Refining a minibinder against a DUF2785 protein

The target was a DUF2785 domain-containing protein from Betaproteobacteria, and the sequence used may be just one domain of it.

Target sequence: MQLDIFEHSRDVVLRNAVIDALRERDTGACAQALAALTAEYGADPLLSAFSFLCGKLHSPIPRPIAREVAIAILQELDDAVAPAAHAAFGKEAQAWISPCYTELAASIADYPFDSSHESLHAAPLLLRAGHWMDASACIEAIASWRRQPAPLAWMIEARCRMAGFDAIMPLLAELAWMAPQRAQVLAPRLELPALDWLVRDFDAEFEGEGTPQDFSWFPAWVLIADSRLGECLRLSQAGANTRSEYCARVVLGLLLFERQGRHAELVEGRRKLRELHSALFARYMQGR

The site lay mostly on helices near the target's C-terminus and their adjoining loops, a surface mixing charged, aromatic and aliphatic side chains. The binder was a 94-residue minibinder whose second helix ran across it.

Starting binder: DDELTEEELEELAEFLKEAYLEYAEDDDDVSAEEAFEYLYFRYFLIRDDPTHGSIDTFVKVIKIAIENDPDFKLSKEDLDEFLEFNGVDYLEDD

Folding the sequences together gives this model.
């Protein structure tokens, strides 16, 4: 009967009981709440997610862990546990899943970075857990992390969450030169409106080959589109040694020489820019 | 460790020394950071192959210029500051 007319409907009350028990990680309460929901609402669309998550409360991650087991656990966390947590908790799923990723990260803490198995490292797990500072420290321990696509991408994500747009643009440029497809995939995941606008402008206007390699020209494009980003992008580390890096560095020099009125250097730099990328040269010259 | 001969490195060092003198003569208040940014740009402009414009080779050339010319006003300490500014985490040899 409707004795609780001023409360949530009965199915919401029973779902919330399961959710509350999962938040407390109380195995007994989970079993009782799940049984109650199942008995009254056996077709409830969340029952499979709830049952799955309740089952995970009994599965601690071993230490030490065999590599094959760690791979299997990670795949299950990404492909099954996280989606179930999002179904059950919505916006609060991160808080519930974070200990799972943290526990796996601890179990593999002594694994070195391996470019052939990038995901099997503590750093990306700590990022999934939302532990930005711990992830950053873990990344810094990787030899030459800033010269390797995966650790560089991980650091961009960590620093974005800790410090925002200006802190990551030099690193994103480095990633775009080094691994343009990875940089292109990463950029929207940072959820930075200023960056999203720049990427959309690039996608709409850049005349490239239509391949993922096109994103390697994004740093030069951005400098031409908004010269105020020159001070930020000057902080990018040299070393990718690609035509797209050199193009961006030529544009940086051109912006400097325009401010200084250095005509001979402008002539040489503009010639070099045309040699490196004629369409970017044409766009640069439009505002001159 | 690089593909440039000792003679080629010495020629590049002389080129950058002359570029520095021209640059500093035009601007009396040039900081070391500004000078190195200019020299790196000039160095990059004269390299024919993009794969040969590495910062590592530029650093070797600047070290030669510092060692060979007492009139070259940029110091090893100034170079170390430029490398830190450029975010170079590995500093190799002597």
């Amino acid at each position: 009967m409707q004795l609780d007319i001023f409360e949530h409907s009965r199915d919401v009350v029973l779902r919330n009981a399961v959710i509350d028990a999962l938040r407390e990680r109380d195995t007994g309460a989970c079993a009782q709440a799940l049984a109650a929901l199942t008995a009254e609402y056996g077709a409830d669309p969340l029952l499979s997610a709830f049952s799955f998550l309740c089952g995970k409360l009994h599965s601690p991650i071993p230490r030490p862990i065999a590599r094959e087991v760690a791979i299997a656990i990670l795949q299950e966390l990404d492909d099954a546990v996280a989606p179930a947590a999002h179904a059950a908790f919505g916006k609060e799923a991160q808080a519930w899943i974070s200990p799972c990723y943290t526990e796996l990260a601890a179990s593999i803490a002594d694994y070195p970075f391996d470019s052939s198995h990038e995901s099997l490292h503590a750093a990306p797990l700590l990022l999934r857990a939302g532990h930005w500072m711990d992830a950053s420290a873990c990344i810094e321990a990787i030899a030459s992390w800033r010269r390797q696509p995966a650790p560089l991408a991980w650091m961009i994500e960590a620093r974005c969450r800790m410090a925002g747009f200006d802190a990551i643009m030099p690193l994103l440029a480095e990633l775009a030169w080094m691994a343009p497809q990875r940089a292109q995939v990463l950029a929207p995941r940072l959820e930075l409106p200023a960056l999203d606008w720049l990427v959309r402008d690039f996608d709409a206007e850049f005349e490239g080959e239509g391949t993922p390699q096109d994103f390697s020209w994004f740093p030069a494009w951005v400098l031409i589109a908004d010269s105020r980003l020159g001070e930020c992008l000057r902080l990018s580390q040299a070393g990718a040694n690609t035509r797209s890096e050199y193009c961006a560095r030529v544009v940086l020099g051109l912006l400097l020489f325009e401010r200084q009125g250095r005509h001979a250097e402008l002539v040489e730099g503009r010639r070099k820019l045309r040699e490196l990328h004629s369409a970017l040269f044409a766009r640069y010259m439009q505002g001159r | 460790d690089d593909e440039l001969t000792e003679e080629e490195l010495e020629e590049l060092a002389e080129f950058l020394k002359e570029a520095y003198l021209e640059y500093a003569e035009d601007d009396d208040d040039v900081s070391a950071e500004e000078a190195f940014e200019y020299l790196y740009f000039r160095y990059f402009l004269i390299r024919d192959d993009p794969t040969h414009g590495s910062i590592d080779t530029f650093v070797k050339v600047i070290k030669i210029a510092i060692e060979n010319d007492p009139d070259f006003k940029l110091s090893k300490e100034d170079l170390d500051e430029f490398l830190e500014f450029n975010g170079v985490d590995y500093l190799e040899d002597d």

All structures, and all verdicts on whether binding rose, fell or held, came from computation rather than measurement. Each design was made from the best so far, the incumbent, and compared with it. Residues numbered above 94 belong to the target, and the rest to the binder.

Design 1. So here's the deal with Gly53Ala: it was predicted to bind about the same as the starting binder. This loop residue kept its backbone hydrogen bond to the target's Tyr246, and the new methyl group added packing against that tyrosine. There was evidently room for it but little reward, and glycine stayed.

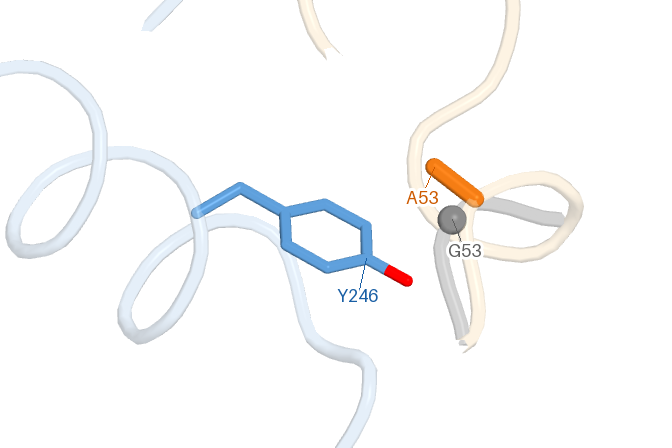
Gly53Ala beside Tyr246, with the old side chain in gray, the new one in orange and the target's residues in blue. Throughout, dashed lines are the polar contacts of just the one model drawn; some don't hold up in repeat predictions, and the text doesn't count them.

Design 2. The variant with Glu34Lys and Pro50His came out as likely looser than the incumbent. Glu34, in helix 2, had hydrogen-bonded to the target's Gln260, while Pro50, in the following loop, had only grazed Arg243 and Tyr246. The variant could not be placed reliably on the target. Reversing a charge near an arginine-rich surface or loosening the loop could each have hurt, and neither replacement was kept.

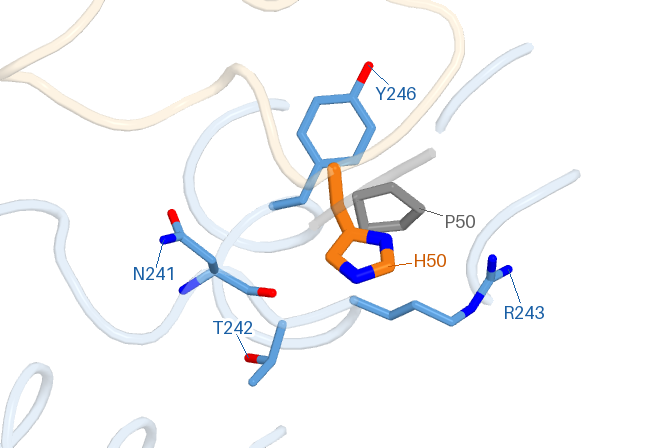
Pro50His with the target's Asn241, Thr242, Arg243 and Tyr246.

Design 3. The Phe44Leu variant was predicted to engage the target far more strongly than the incumbent did. In helix 2, the phenylalanine had rested against the target's Tyr246, Val250 and Leu276. Leucine packed against Tyr246 and Arg249 and added a backbone hydrogen bond to Tyr246. Elsewhere, the binder's Tyr38 gained a hydrogen bond and packing with Arg262, and Tyr23 settled against Gln260, though Glu34 lost its bond there. A smaller, still nonpolar side chain probably let the whole helix seat better. This became the incumbent.

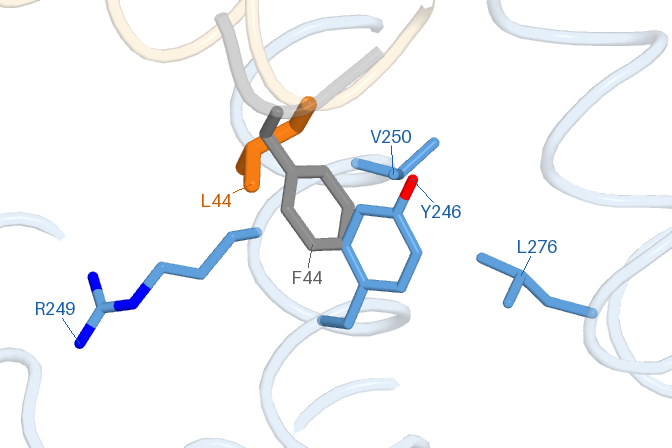
Phe44Leu with the target's Tyr246, Arg249, Val250 and Leu276.

Design 4. For predicted binding, Phe41Ile with Leu44Asp was very harmful. Phe41, one helical turn from Leu44, had covered the target's Leu252, Gly253 and Leu256, and Leu44 had lain against Tyr246 and Arg249. No trustworthy complex emerged. Aspartate would put a charge where nonpolar packing had been, and both new residues favor helices less than leucine does, but the pair could not be disentangled. The incumbent stood.

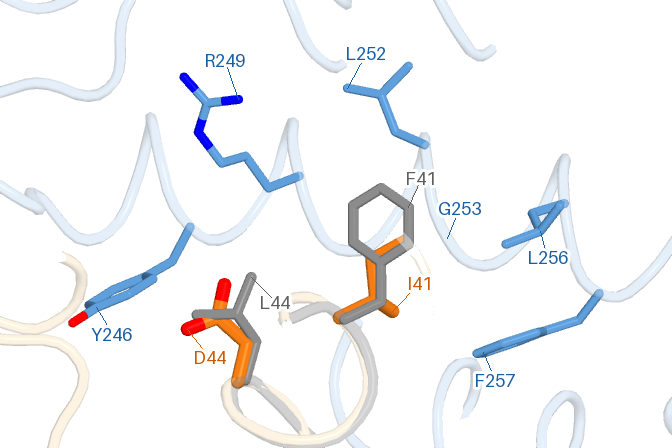
Phe41Ile and Leu44Asp with the target's Tyr246, Arg249, Leu252, Gly253, Leu256 and Phe257.

Design 5. Here's how Phe41Ser with Val88Ala went: modelled binding was about the same. Serine touched the target's Phe257 in place of the ring's patch around Gly253, and loop residue 88 lost its faint touch on Arg147. The binder's Glu34 regained its bond to Gln260, while Phe85 came off Leu235 and Gly87 lost a backbone bond to Arg147. The large ring at 41 appeared dispensable, though the pair was not adopted.

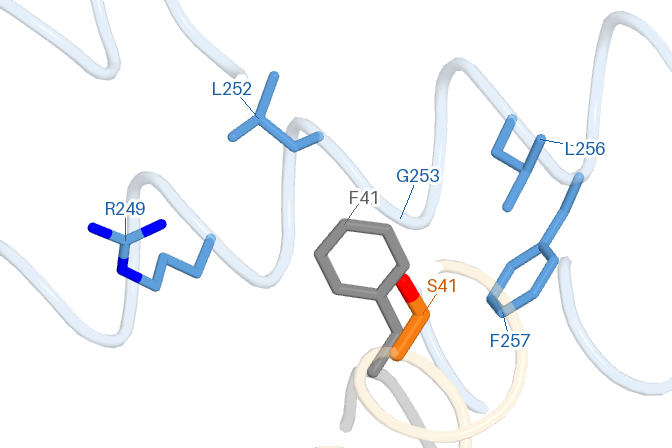
Phe41Ser with the target's Arg249, Leu252, Gly253, Leu256 and Phe257.

Design 6. Arg47Met with Asn86Met came out as likely on par with the incumbent. Loop residue 47 hydrogen-bonded to the target's Tyr246 and Lys272 through its backbone, which methionine did just as arginine had. In helix 4, Met86 only brushed Gln237, Ala238 and Arg249, a contact as marginal as the asparagine's. Neither replacement was taken forward from this design.

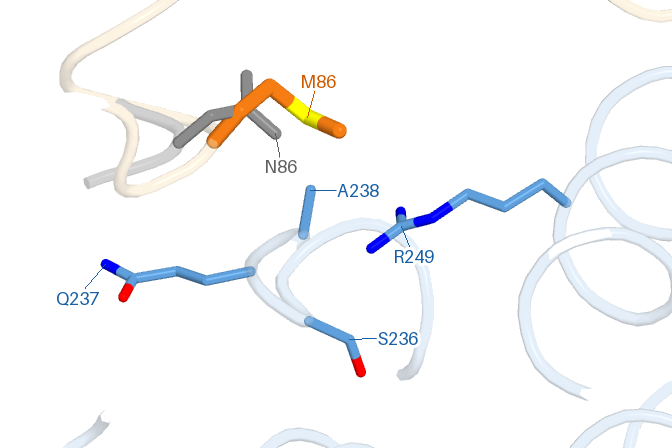
Asn86Met with the target's Ser236, Gln237, Ala238 and Arg249.

Design 7. The variant with Val88Ala alone was expected to engage the target about as strongly as the incumbent did. Valine's slight contact with the target's Arg147 vanished, as did the backbone bond from neighboring Gly87. This edge of the interface seemed to contribute little, and the incumbent was unchanged.

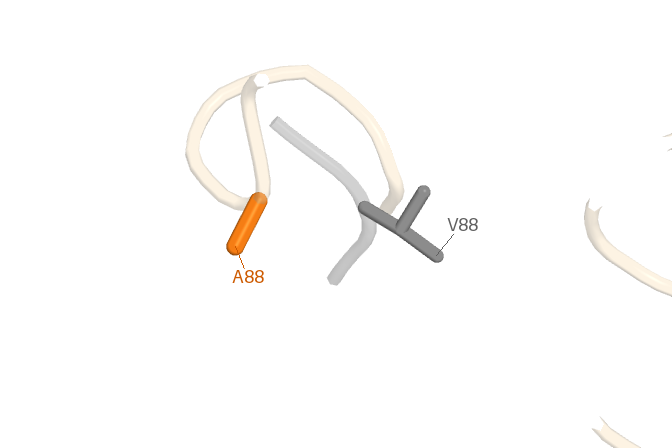
Val88Ala, with the old binder laid onto the new pose and no target residue close enough to draw.

Design 8. For computed binding, Asp48Phe with Ile55Leu was harmful. Loop residue 48 went from skimming the target's Lys272 to skimming Tyr246, so the new ring found little to cover. In helix 3, leucine packed on Ala238 as isoleucine had. Farther off, the binder's Tyr38 lost its hold on Arg262 and Tyr23 its packing on Gln260. Those losses may explain the drop, though which replacement caused them was unclear. Both were discarded.

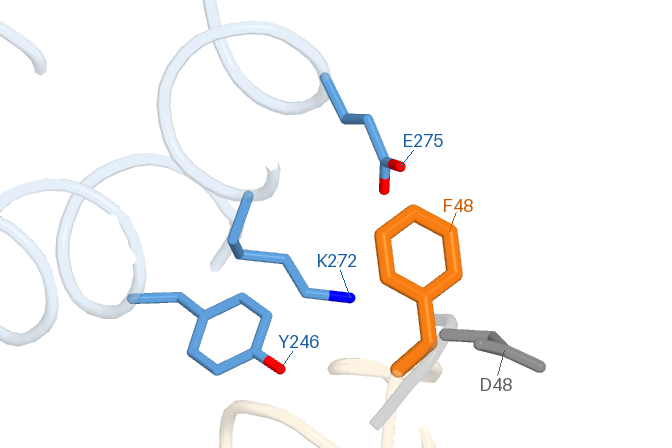
Asp48Phe with the target's Tyr246, Lys272 and Glu275.

Design 9. The deal with Leu83Ala plus Asn86Met was that it bound better in the prediction. Both sit in helix 4, and residue 83 had no lasting target contact before or after. Where asparagine had only skirted the target's Ser236 to Ala238 stretch and Arg147, Met86 formed a backbone-to-backbone hydrogen bond with Ala238. That bond was absent in design 6, so trimming residue 83 may have let the helix end shift, although no variant tested it alone. Both replacements entered the incumbent.

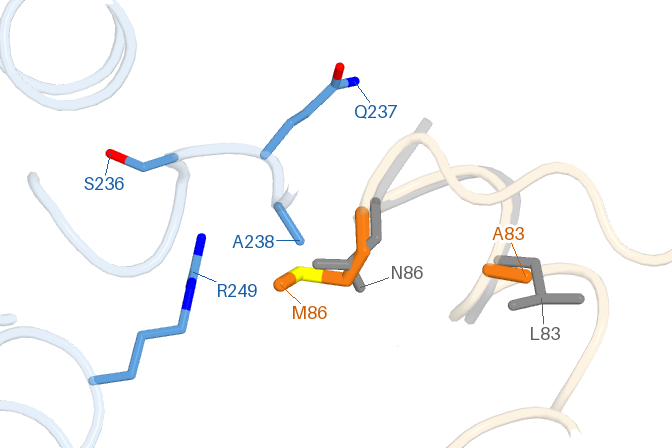
Asn86Met and Leu83Ala with the target's Ser236, Gln237, Ala238 and Arg249.

Design 10. Tyr40Asn with Ile55Asn came out as likely looser than the incumbent. Tyr40, in helix 2, had packed against the target's Arg249, and Ile55 against Ala238. Asn40 made no consistent contact, and Asn55 scarcely reached its partner. Short polar amides probably could not replace those packing surfaces, and a new backbone bond from the binder's Phe85 to Gln237 did not compensate. The pair was dropped.

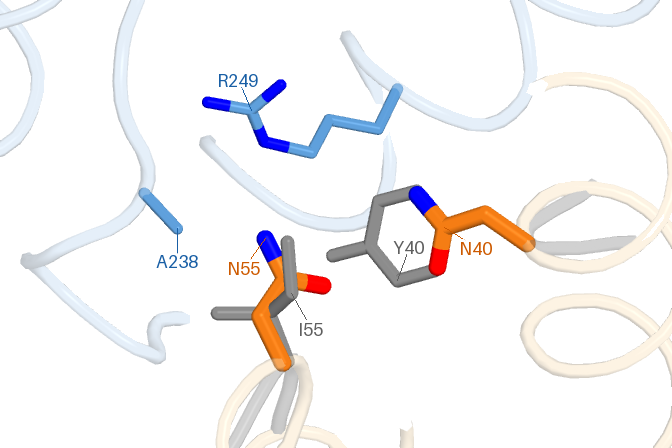
Ile55Asn and Tyr40Asn with the target's Ala238 and Arg249.

Design 11. The Leu44Glu variant was predicted to engage the target far less strongly than the incumbent did. Glutamate kept the backbone bond and packing with the target's Tyr246 but lost leucine's contacts with Arg249 and Val250. The binder's Phe41, Leu45 and Pro50 also lost packing. No salt bridge to Arg249 appeared, so the carboxylate probably paid for partial burial without finding a partner. That also made aspartate a plausible culprit in design 4. Leucine stayed.

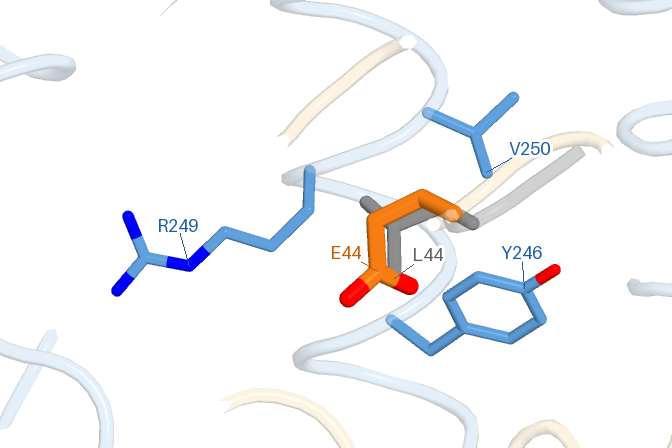
Leu44Glu with the target's Tyr246, Arg249 and Val250.

Design 12. For modelled binding, Tyr38Phe with Asp48Glu was severely harmful. Tyr38, in helix 2, had packed against the target's Phe257 and Arg262 and hydrogen-bonded to Arg262 and Glu265, whereas Asp48 had hardly reached Lys272. The variant gave no dependable binding arrangement. Losing the tyrosine hydroxyl looked the likelier cause, but it was not isolated, and residue 48 had also changed in the weaker design 8. Neither was kept.

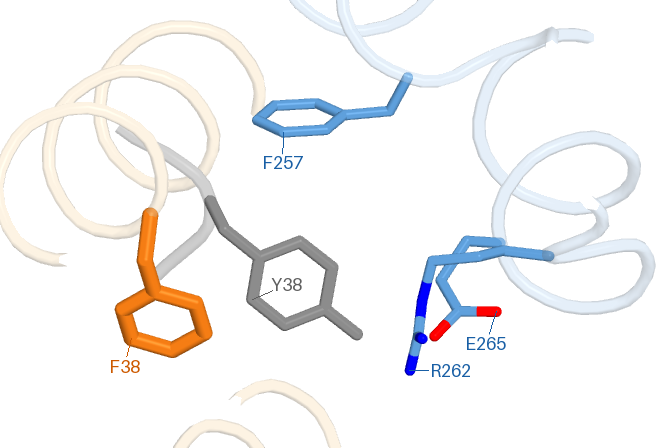
Tyr38Phe, with the variant laid onto the earlier design's pose, beside the target's Phe257, Arg262 and Glu265.

Design 13. Here's what happened with Leu45Lys plus Phe85Asn: predicted binding was far worse. Leu45, in helix 2, had nestled against the target's Glu268, Gly269 and Lys272, and Phe85, in helix 4, against Leu235. The complex could no longer be modelled with confidence. Two separate nonpolar contacts had turned polar at once, and either or both could have been responsible. The incumbent held.

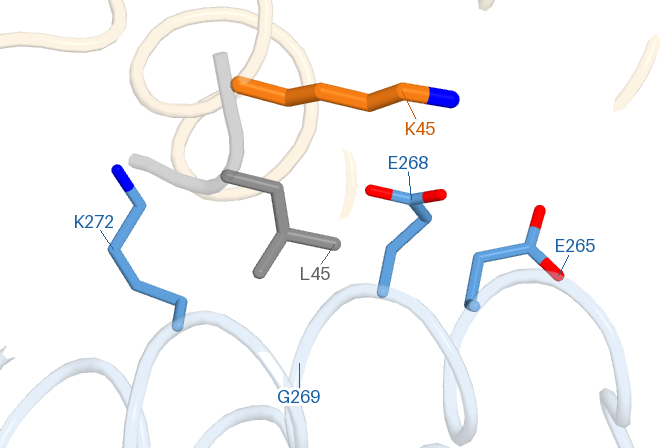
Leu45Lys with the target's Glu265, Glu268, Gly269 and Lys272.

Design 14. Phe41Ala with Val88Ala came out as likely tighter than the incumbent. Phe41 had by now been lying on the target's Gly253, Leu254 and Phe257. Alanine touched only Phe257, but the binder's Arg42 and Leu45 now packed on that ring too, and Tyr23 on Gln260. Residue 88 merely grazed Arg147 either way. Val88Ala had been neutral on an earlier incumbent, which pointed toward residue 41, where removing bulk may have let the neighbors close in. Serine, also small, had only broken even on that earlier background, perhaps because it is more polar and less suited to a helix. Both replacements were carried forward.

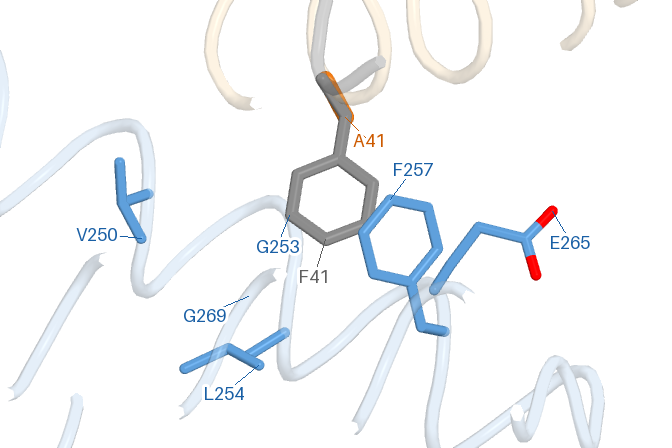
Phe41Ala with the target's Val250, Gly253, Leu254, Phe257, Glu265 and Gly269.

Design 15. The variant with Leu44Met and Glu84Asp was computed to engage the target about as strongly as the incumbent did. Methionine reproduced leucine's backbone bond to the target's Tyr246 and its packing on Tyr246 and Arg249, consistent with a preference for a medium-sized nonpolar side chain. Residue 84, in helix 4, only brushed Gln237 as either acid. Neither was adopted.

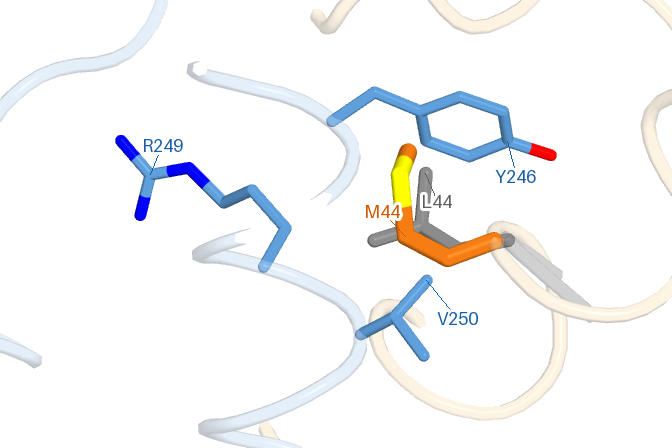
Leu44Met with the target's Tyr246, Arg249 and Val250.

The best overall was design 14, carrying Phe41Ala, Phe44Leu, Leu83Ala, Asn86Met and Val88Ala. It was predicted to bind far better than the start, with a confidently modelled interface.

Final binder: DDELTEEELEELAEFLKEAYLEYAEDDDDVSAEEAFEYLYARYLLIRDDPTHGSIDTFVKVIKIAIENDPDFKLSKEDLDEFAEFMGADYLEDD

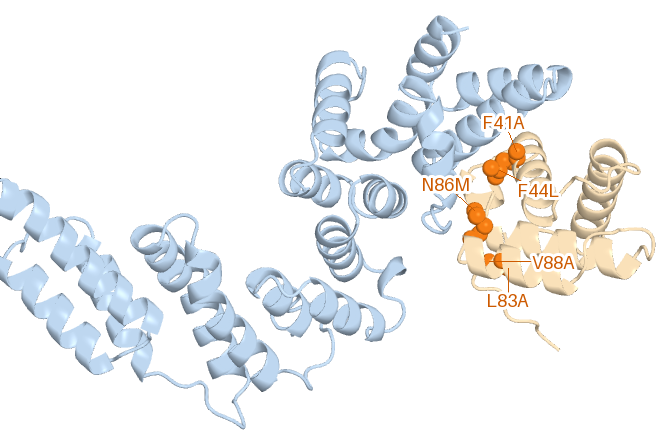
The whole final complex, with the target in pale blue, the binder in pale orange and side chains differing from the start as orange spheres.

The predictions favored a binder whose helix 2 carried the interface with modestly sized nonpolar residues at its center. The clearest preference was leucine at 44, with methionine apparently as good, against the target's Tyr246 and Arg249. Alanine at 41 and Leu45 met the target's Phe257. Around them, the favored design kept Tyr38 bonding to Arg262 and Glu265, Tyr40 on Arg249, Ile55 on Ala238 and Phe85 on Leu235, though these positions and Leu45 were changed only in pairs.

At the rim, the final model had the binder's Glu33 and Glu37 paired with Arg234, Arg42 with Glu265, and Tyr23 and Glu34 bonded to Gln260. Residues 47 and 86 bonded through their backbones, with Met86 favored alongside Ala83. The predictions argued against an acid or a phenylalanine at 44 and, less conclusively, against keeping the ring at 41, removing the hydroxyl at 38, or making 40, 45, 55 and 85 strongly polar.